Student: The target is 14-3-3 protein epsilon: MVKSMKNVAAMDVELTVEERNLLSVAYKNVIGARRASWRIISSLEQKQTEENKEGEGVLKMIQDYRQMVETELKTICKDILDVLDKHLIPSANMGESQVFYYKMKGDYHRYLAEFATGNDRKEAAENSLVAYKSASDIATDGLPPTHPIRLGLALNFSVFYYEILNSPDRACNLAKMAFDEAIAELDTLSEESYKDSTLIMQLLRDNLTLWTSDMQAESEEQTNDKVQDVEAEAQ

The starting binder is: SMRLFLRAFRALYALQQKIAAARRSGSISAAEYDDFMGRNKALSKSNLEFADDPDILRRIIAGIDEVSREV

In silico complex, binder last:
Amino acid sequence: MVKSMKNVAAMDVELTVEERNLLSVAYKNVIGARRASWRIISSLEQKQTEENKEGEGVLKMIQDYRQMVETELKTICKDILDVLDKHLIPSANMGESQVFYYKMKGDYHRYLAEFATGNDRKEAAENSLVAYKSASDIATDGLPPTHPIRLGLALNFSVFYYEILNSPDRACNLAKMAFDEAIAELDTLSEESYKDSTLIMQLLRDNLTLWTSDMQAESEEQTNDKVQDVEAEAQ
Amino acid sequence: SMRLFLRAFRALYALQQKIAAARRSGSISAAEYDDFMGRNKALSKSNLEFADDPDILRRIIAGIDEVSREV
Repeated sequence: MVKSMKNVAAMDVELTVEERNLLSVAYKNVIGARRASWRIISSLEQKQTEENKEGEGVLKMIQDYRQMVETELKTICKDILDVLDKHLIPSANMGESQVFYYKMKGDYHRYLAEFATGNDRKEAAENSLVAYKSASDIATDGLPPTHPIRLGLALNFSVFYYEILNSPDRACNLAKMAFDEAIAELDTLSEESYKDSTLIMQLLRDNLTLWTSDMQAESEEQTNDKVQDVEAEAQ
Repeated sequence: SMRLFLRAFRALYALQQKIAAARRSGSISAAEYDDFMGRNKALSKSNLEFADDPDILRRIIAGIDEVSREV
């Protein structure tokens, strides 16, 4: 599926909503298992290092596997970012499409930042921030607060603040503002998208609850709850 | 239908705010907060799952009202 959708993108014609969603799902499926594997192997590596087993062959094998997964993650992210920059963004004429693609650009730079260190992390974080800000400016000007793409952008941008920039205040403020603006305008929901929009609003609320609990120094047994984002949206 | 779904959605949000306020004021314990928030989350999941069933949506609304009275 990824190869077929790349070939369609290279035609430099604005994708339909269905094609855009298929592209997003295809790359989500390719990267999703690898991101999950990376989290598991990194957690295991951290435990081995904390147990001071740094000279043992098991730790070396863990580190080699992590580096292999990171190489695959880099390849996937750079592949979609190249398609976004060369084909999808330049051919997007509608504000909705522009928001969608700049959000994707922010997402895949965020995924690069998840495992990067030092200057590579700073670069990925800056590229992600710039892309999310571009998407936000277009969304705020052109989409209602209840639009599922605008809500999904706010969700993922808030996750970026929390997980990459380590700014829980900015994360909570962005998520809260997006939710409050949407709840005030529920009458703008369409029969085609109200389920998608309310699902994303639920995810914003779930993250706010989790992040507020963490800021209040909640008990240690609940520190590994999963932060929610959206990797593909119904249109 | 959409009308009942959004009524439940609004009620779930109001319930969440009530639970949070009760926790801030100390009128419920941390354990009670976790219980009420868990029940709110389960009702929210059911609202999405059964969004096209008016009879189930009415039961969900009644369930939200029941939790709200307990808070």

Tutor: Structures and outcomes alike are computed here, not measured.

Student: Binder M2, in helix 1, rests against target L189, S190, E191 and Y194. Any binding benefit from M2L?

Tutor: None. It's a large predicted liability, so the start remains the incumbent. The binder no longer settles convincingly on the target. Perhaps branched leucine cannot follow this mostly loop surface as flexible methionine does.

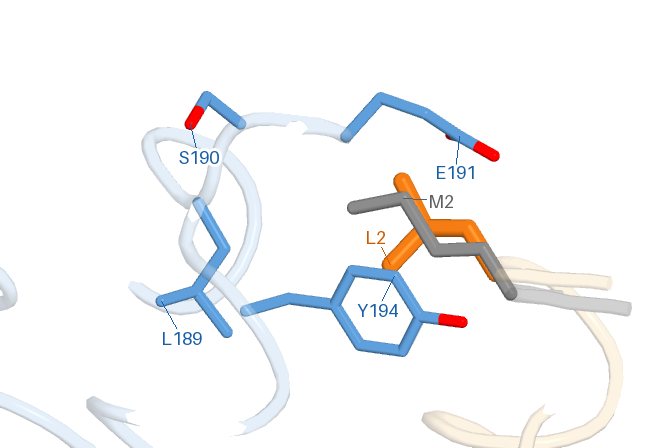
M2L beside target L189, S190, E191 and Y194, with the old side chain gray, the new one orange and target residues blue. The close-ups each come from a single predicted structure, whose polar contacts are dashed; some don't hold up in repeat predictions, and the text doesn't count them.

Student: Binder Y13, also in helix 1, touches target F179 and I183. True or false: Y13T strengthens binding.

Tutor: True, predicted binding improves, and this design becomes the incumbent. Threonine gives up I183 but keeps F179 and hydrogen-bonds to target R205. A short hydroxyl-bearing side chain seems to suit this border between nonpolar and charged surface.

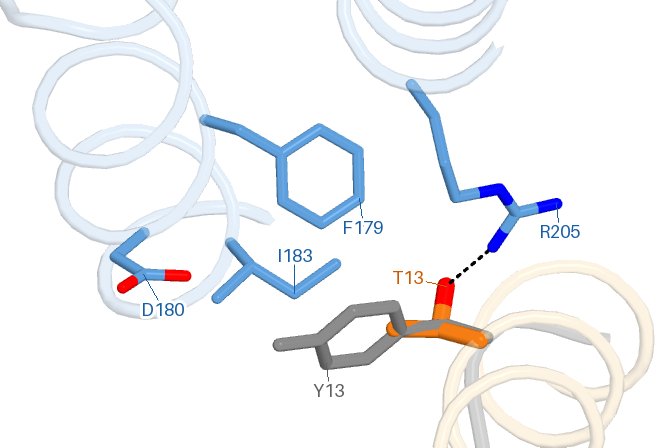
Y13T with target F179, D180, I183 and R205.

Student: Binder F5, in helix 1, lies against target Y194 and T198. In what direction, if any, would F5H move binding?

Tutor: Sharply upward in the prediction, so it carries forward. Histidine keeps both contacts and adds a hydrogen bond to T198, while neighboring packing shifts. Its ring probably helps by offering that hydroxyl a partner, which phenylalanine cannot.

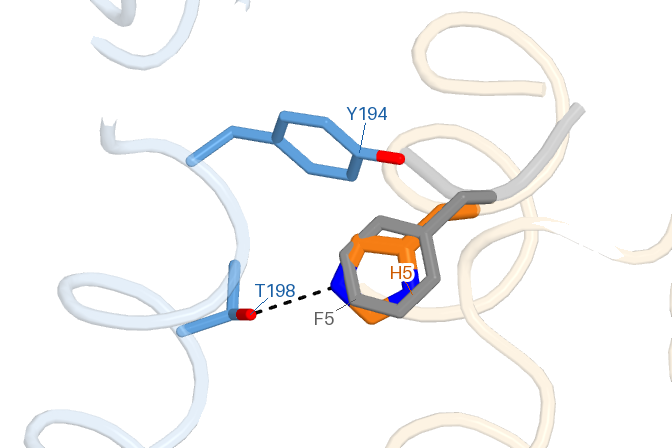
F5H with target Y194 and T198.

Student: Binder L12, in helix 1, only grazes target R205. Any benefit from L12S?

Tutor: Yes, a predicted benefit, and the incumbent takes it up. Serine hydrogen-bonds to R205, likely a better match for arginine's polar tip. Elsewhere, binder D52 gains a hydrogen bond to target Y194.

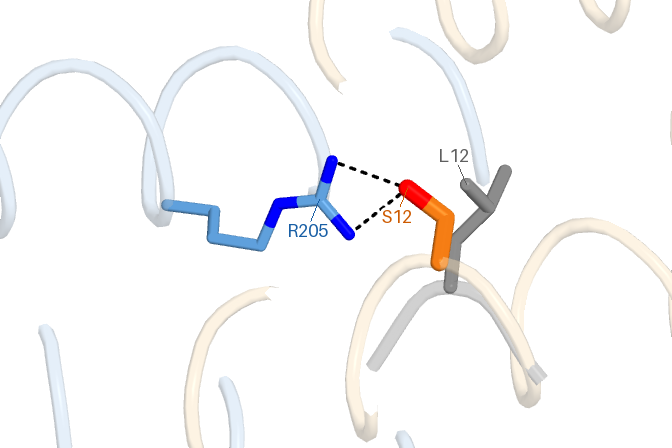
L12S with target R205.

Student: One turn along, binder Q16 leans on target R205 and hydrogen-bonds to it and T209. True or false: Q16E strengthens binding.

Tutor: False; modelled binding is essentially unchanged, and the incumbent stays. Glutamate forms a salt bridge with R205 and keeps the T209 bond. The cost of stripping water from the new charge may cancel the attraction.

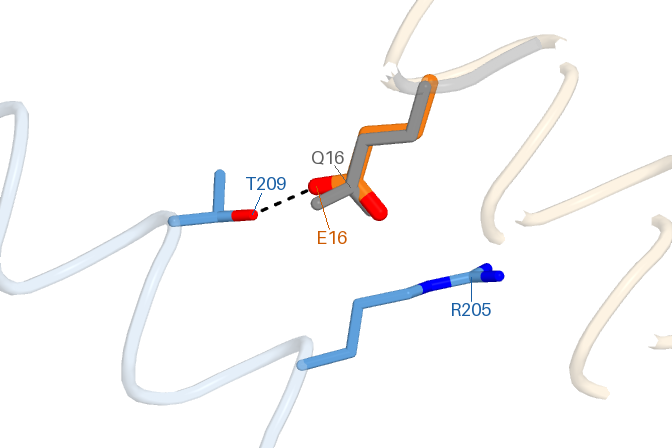
Q16E with target R205 and T209.

Student: Binder L48, in helix 2, covers target T198, L199 and Q202. Which way, if any, would L48E move binding?

Tutor: Downward, by prediction, so leucine stays. Glutamate still touches T198 and L199 and hydrogen-bonds to T198, but loses Q202, and binder D52 loses its bond to target Y194. A charge probably sits poorly against nonpolar L199.

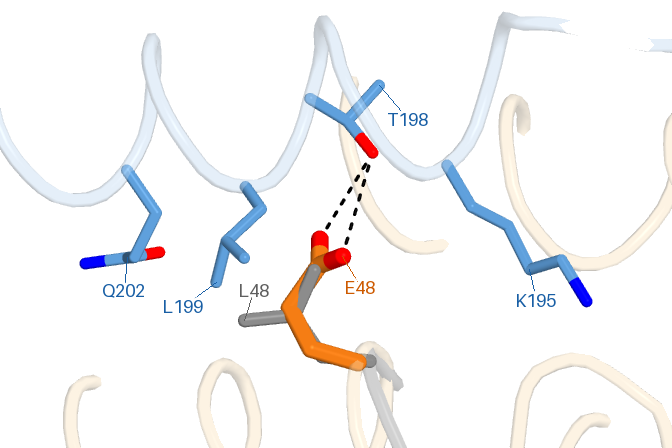
L48E with target K195, T198, L199 and Q202.

Student: Binder H5 touches target Y194 and hydrogen-bonds to T198. Any benefit from the reverse mutation, H5F?

Tutor: None. It's a predicted liability, and histidine stays. Phenylalanine preserves the packing, but the T198 hydrogen bond disappears, as does the one between binder D52 and target Y194. That supports the idea that this ring's polarity matters.

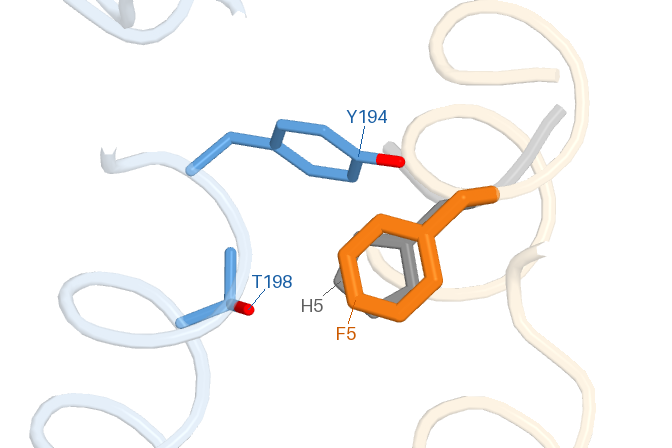
H5F with target Y194 and T198.

Student: Binder F9, in helix 1, nestles among target F179, I183, T198, M201 and Q202. True or false: F9T strengthens binding.

Tutor: False; computed binding gets much weaker, and the incumbent holds. Threonine merely brushes I183 and T198, and binder T13 loses its bond to target R205. The small side chain probably leaves this largely hydrophobic patch unfilled, despite contacts gained elsewhere.

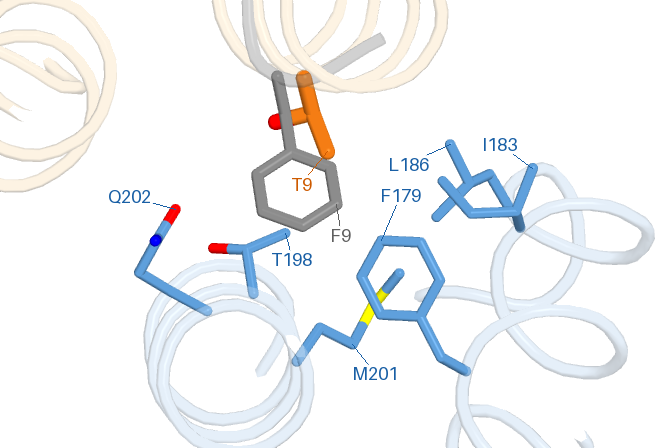
F9T with target F179, I183, L186, T198, M201 and Q202.

Student: Starting from that same phenylalanine and its five target neighbors, where would F9N move binding?

Tutor: Steeply downward in the prediction, so F9 stays. No reliable bound arrangement emerges, leaving no contacts to read. Asparagine is presumably too short and polar to replace the ring.

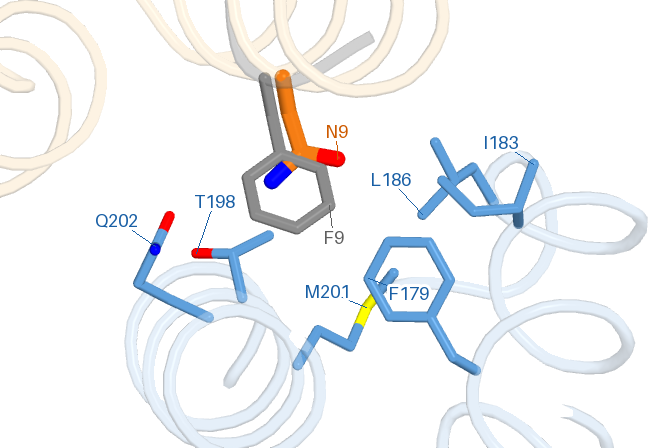
F9N with target F179, I183, L186, T198, M201 and Q202.

Student: Binder T13 touches target F179 and hydrogen-bonds to R205. Any benefit from T13I?

Tutor: None. It's a severe predicted liability, and threonine stays. Isoleucine touches both residues but cannot make the hydrogen bond, and binder F9 loses contact with target F179 and I183. Since tyrosine also trails threonine, a hydroxyl close to the backbone seems to be what counts.

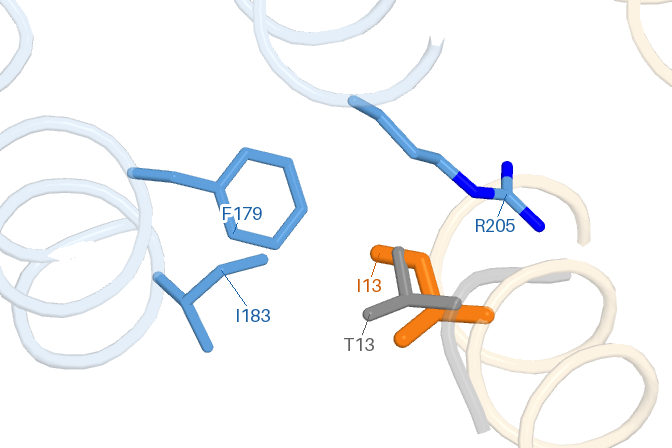
T13I with target F179, I183 and R205.

Student: Binder S12 hydrogen-bonds to target R205. True or false: S12Q strengthens binding.

Tutor: False; predicted binding gets weaker, so serine remains. Glutamine also bonds to R205, but binder S44 loses its own bond to that arginine. With leucine behind serine too, this position probably needs smallness as well as polarity.

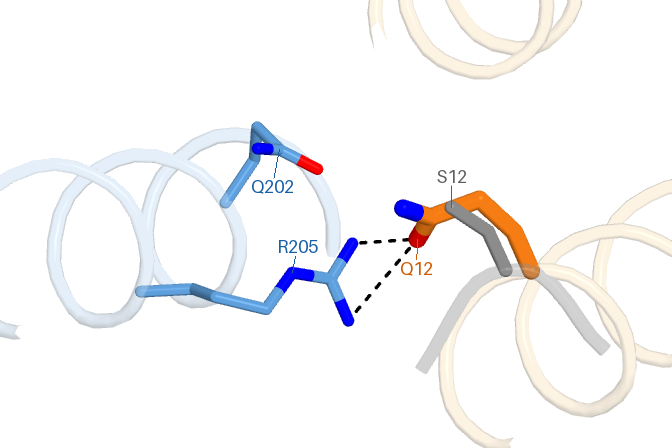
S12Q with target Q202 and R205.

Student: Back to binder F9, set against target F179, I183, T198, M201 and Q202. In what direction, if any, would F9Q move binding?

Tutor: Far downward, as modelled, and the incumbent is unchanged. The binder finds no dependable placement. Glutamine is longer than asparagine, but reach apparently cannot substitute for a broad nonpolar face.

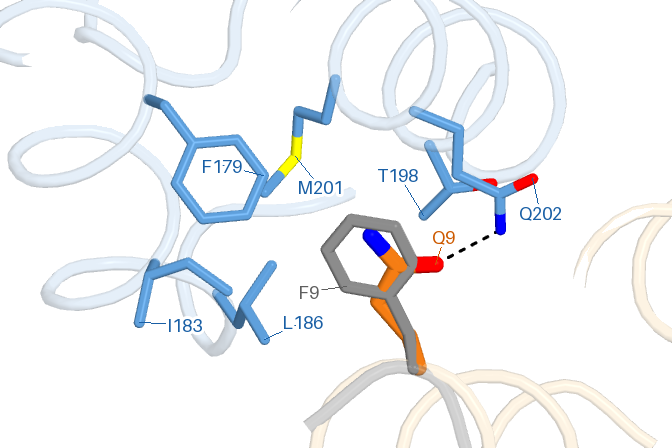
F9Q with target F179, I183, L186, T198, M201 and Q202.

Student: Binder R10, in helix 1, lies on target L186 and forms a salt bridge with D187. Any benefit from R10P?

Tutor: None. It's a major predicted liability, so arginine stays. The complex becomes too uncertain to interpret. Proline lacks the backbone NH a helix needs, so it may distort helix 1 besides removing arginine's contacts.

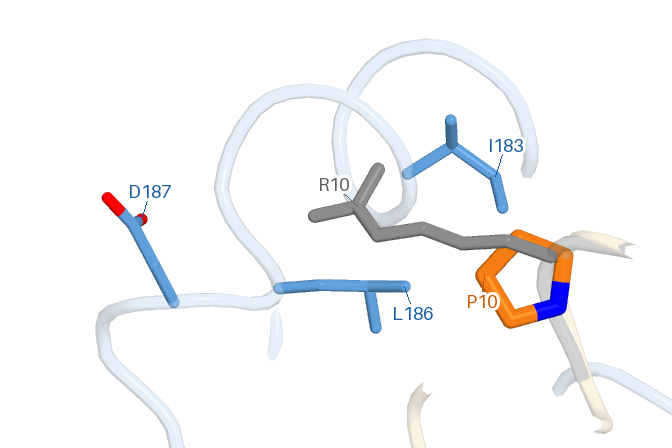
R10P with target I183, L186 and D187.

Student: Binder K45, in helix 2, makes no lasting contact with the target. True or false: K45D strengthens binding.

Tutor: True, computed binding improves, giving a new incumbent. Aspartate hydrogen-bonds to target Q202, and binder K41 gains a salt bridge with target D206. These gains seem to outweigh having the new negative charge near D206.

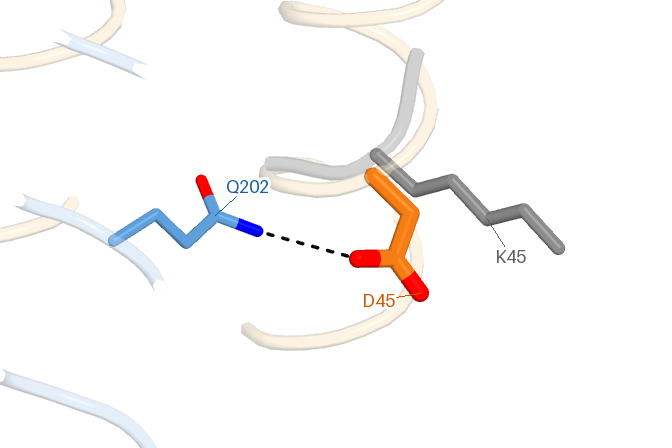
K45D with target Q202.

Student: With binder D45 bonded to target Q202 and close to D206, which way would D45N move binding?

Tutor: Neither way; predicted binding stays put, and aspartate is kept. Asparagine retains the Q202 bond without the like-charge pairing. That suggests the hydrogen bond, or simply removing lysine, matters more than negative charge.

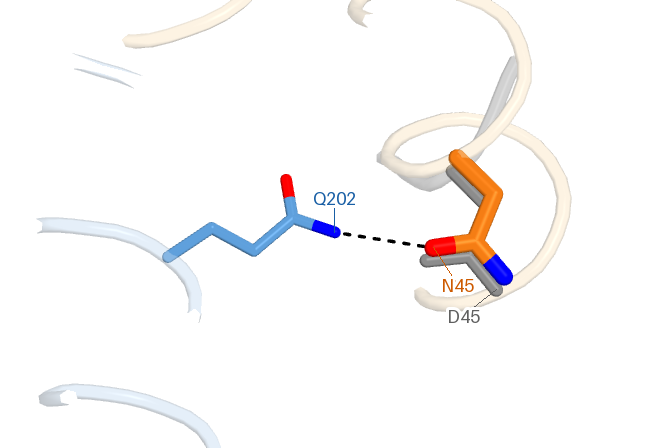
D45N with target Q202.

Student: Binder A51, in a loop, touches target K195. Any benefit from A51Q?

Tutor: No predicted benefit, no harm, so alanine stays. Glutamine touches the same lysine and adds no bond, its extra atoms perhaps facing water.

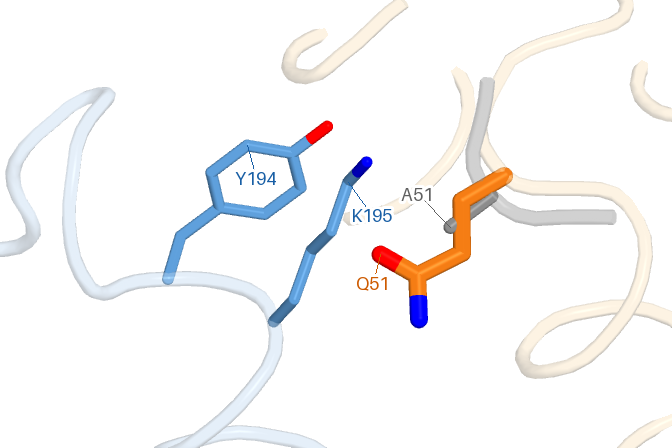
A51Q with target Y194 and K195.

Student: Which design is best overall?

Tutor: The incumbent carrying F5H, L12S, Y13T and K45D, whose interface is confidently modelled and whose predicted binding is far better than the start's: SMRLHLRAFRASTALQQKIAAARRSGSISAAEYDDFMGRNKALSDSNLEFADDPDILRRIIAGIDEVSREV

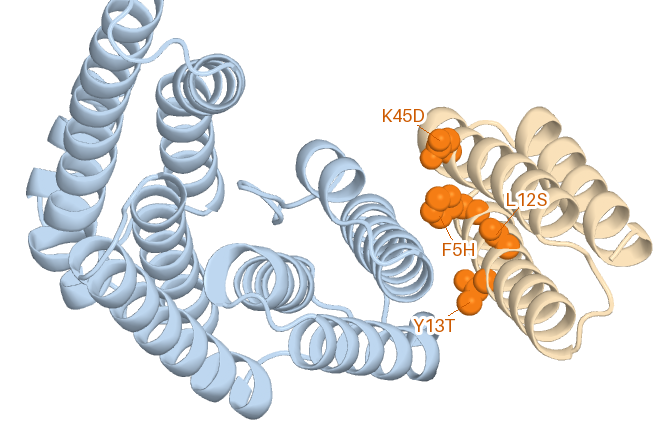
The final complex, with the target pale blue, the binder pale orange and side chains that differ from the start as orange spheres.

Student: So what does this target want from a binder?

Tutor: The predictions favor a nonpolar core edged with hydrogen bonds. For packing, they favor aromatic binder F9 against target F179, I183 and M201, flexible binder M2 along the target's L189 to E191 loop, and nonpolar binder L48 on target L199.

Around these, they favor a polar ring at binder position 5 for target T198, small hydroxyl side chains at 12 and 13 for target R205, and aspartate or asparagine at 45 for target Q202. Binder position 16 accepts glutamine or glutamate, and 51 alanine or glutamine.

In the binder, they advise against polar replacements for F9, leucine at 2, phenylalanine at 5, bulkier residues at 12 or 13, glutamate at 48, and proline at 10 within the main contact helix.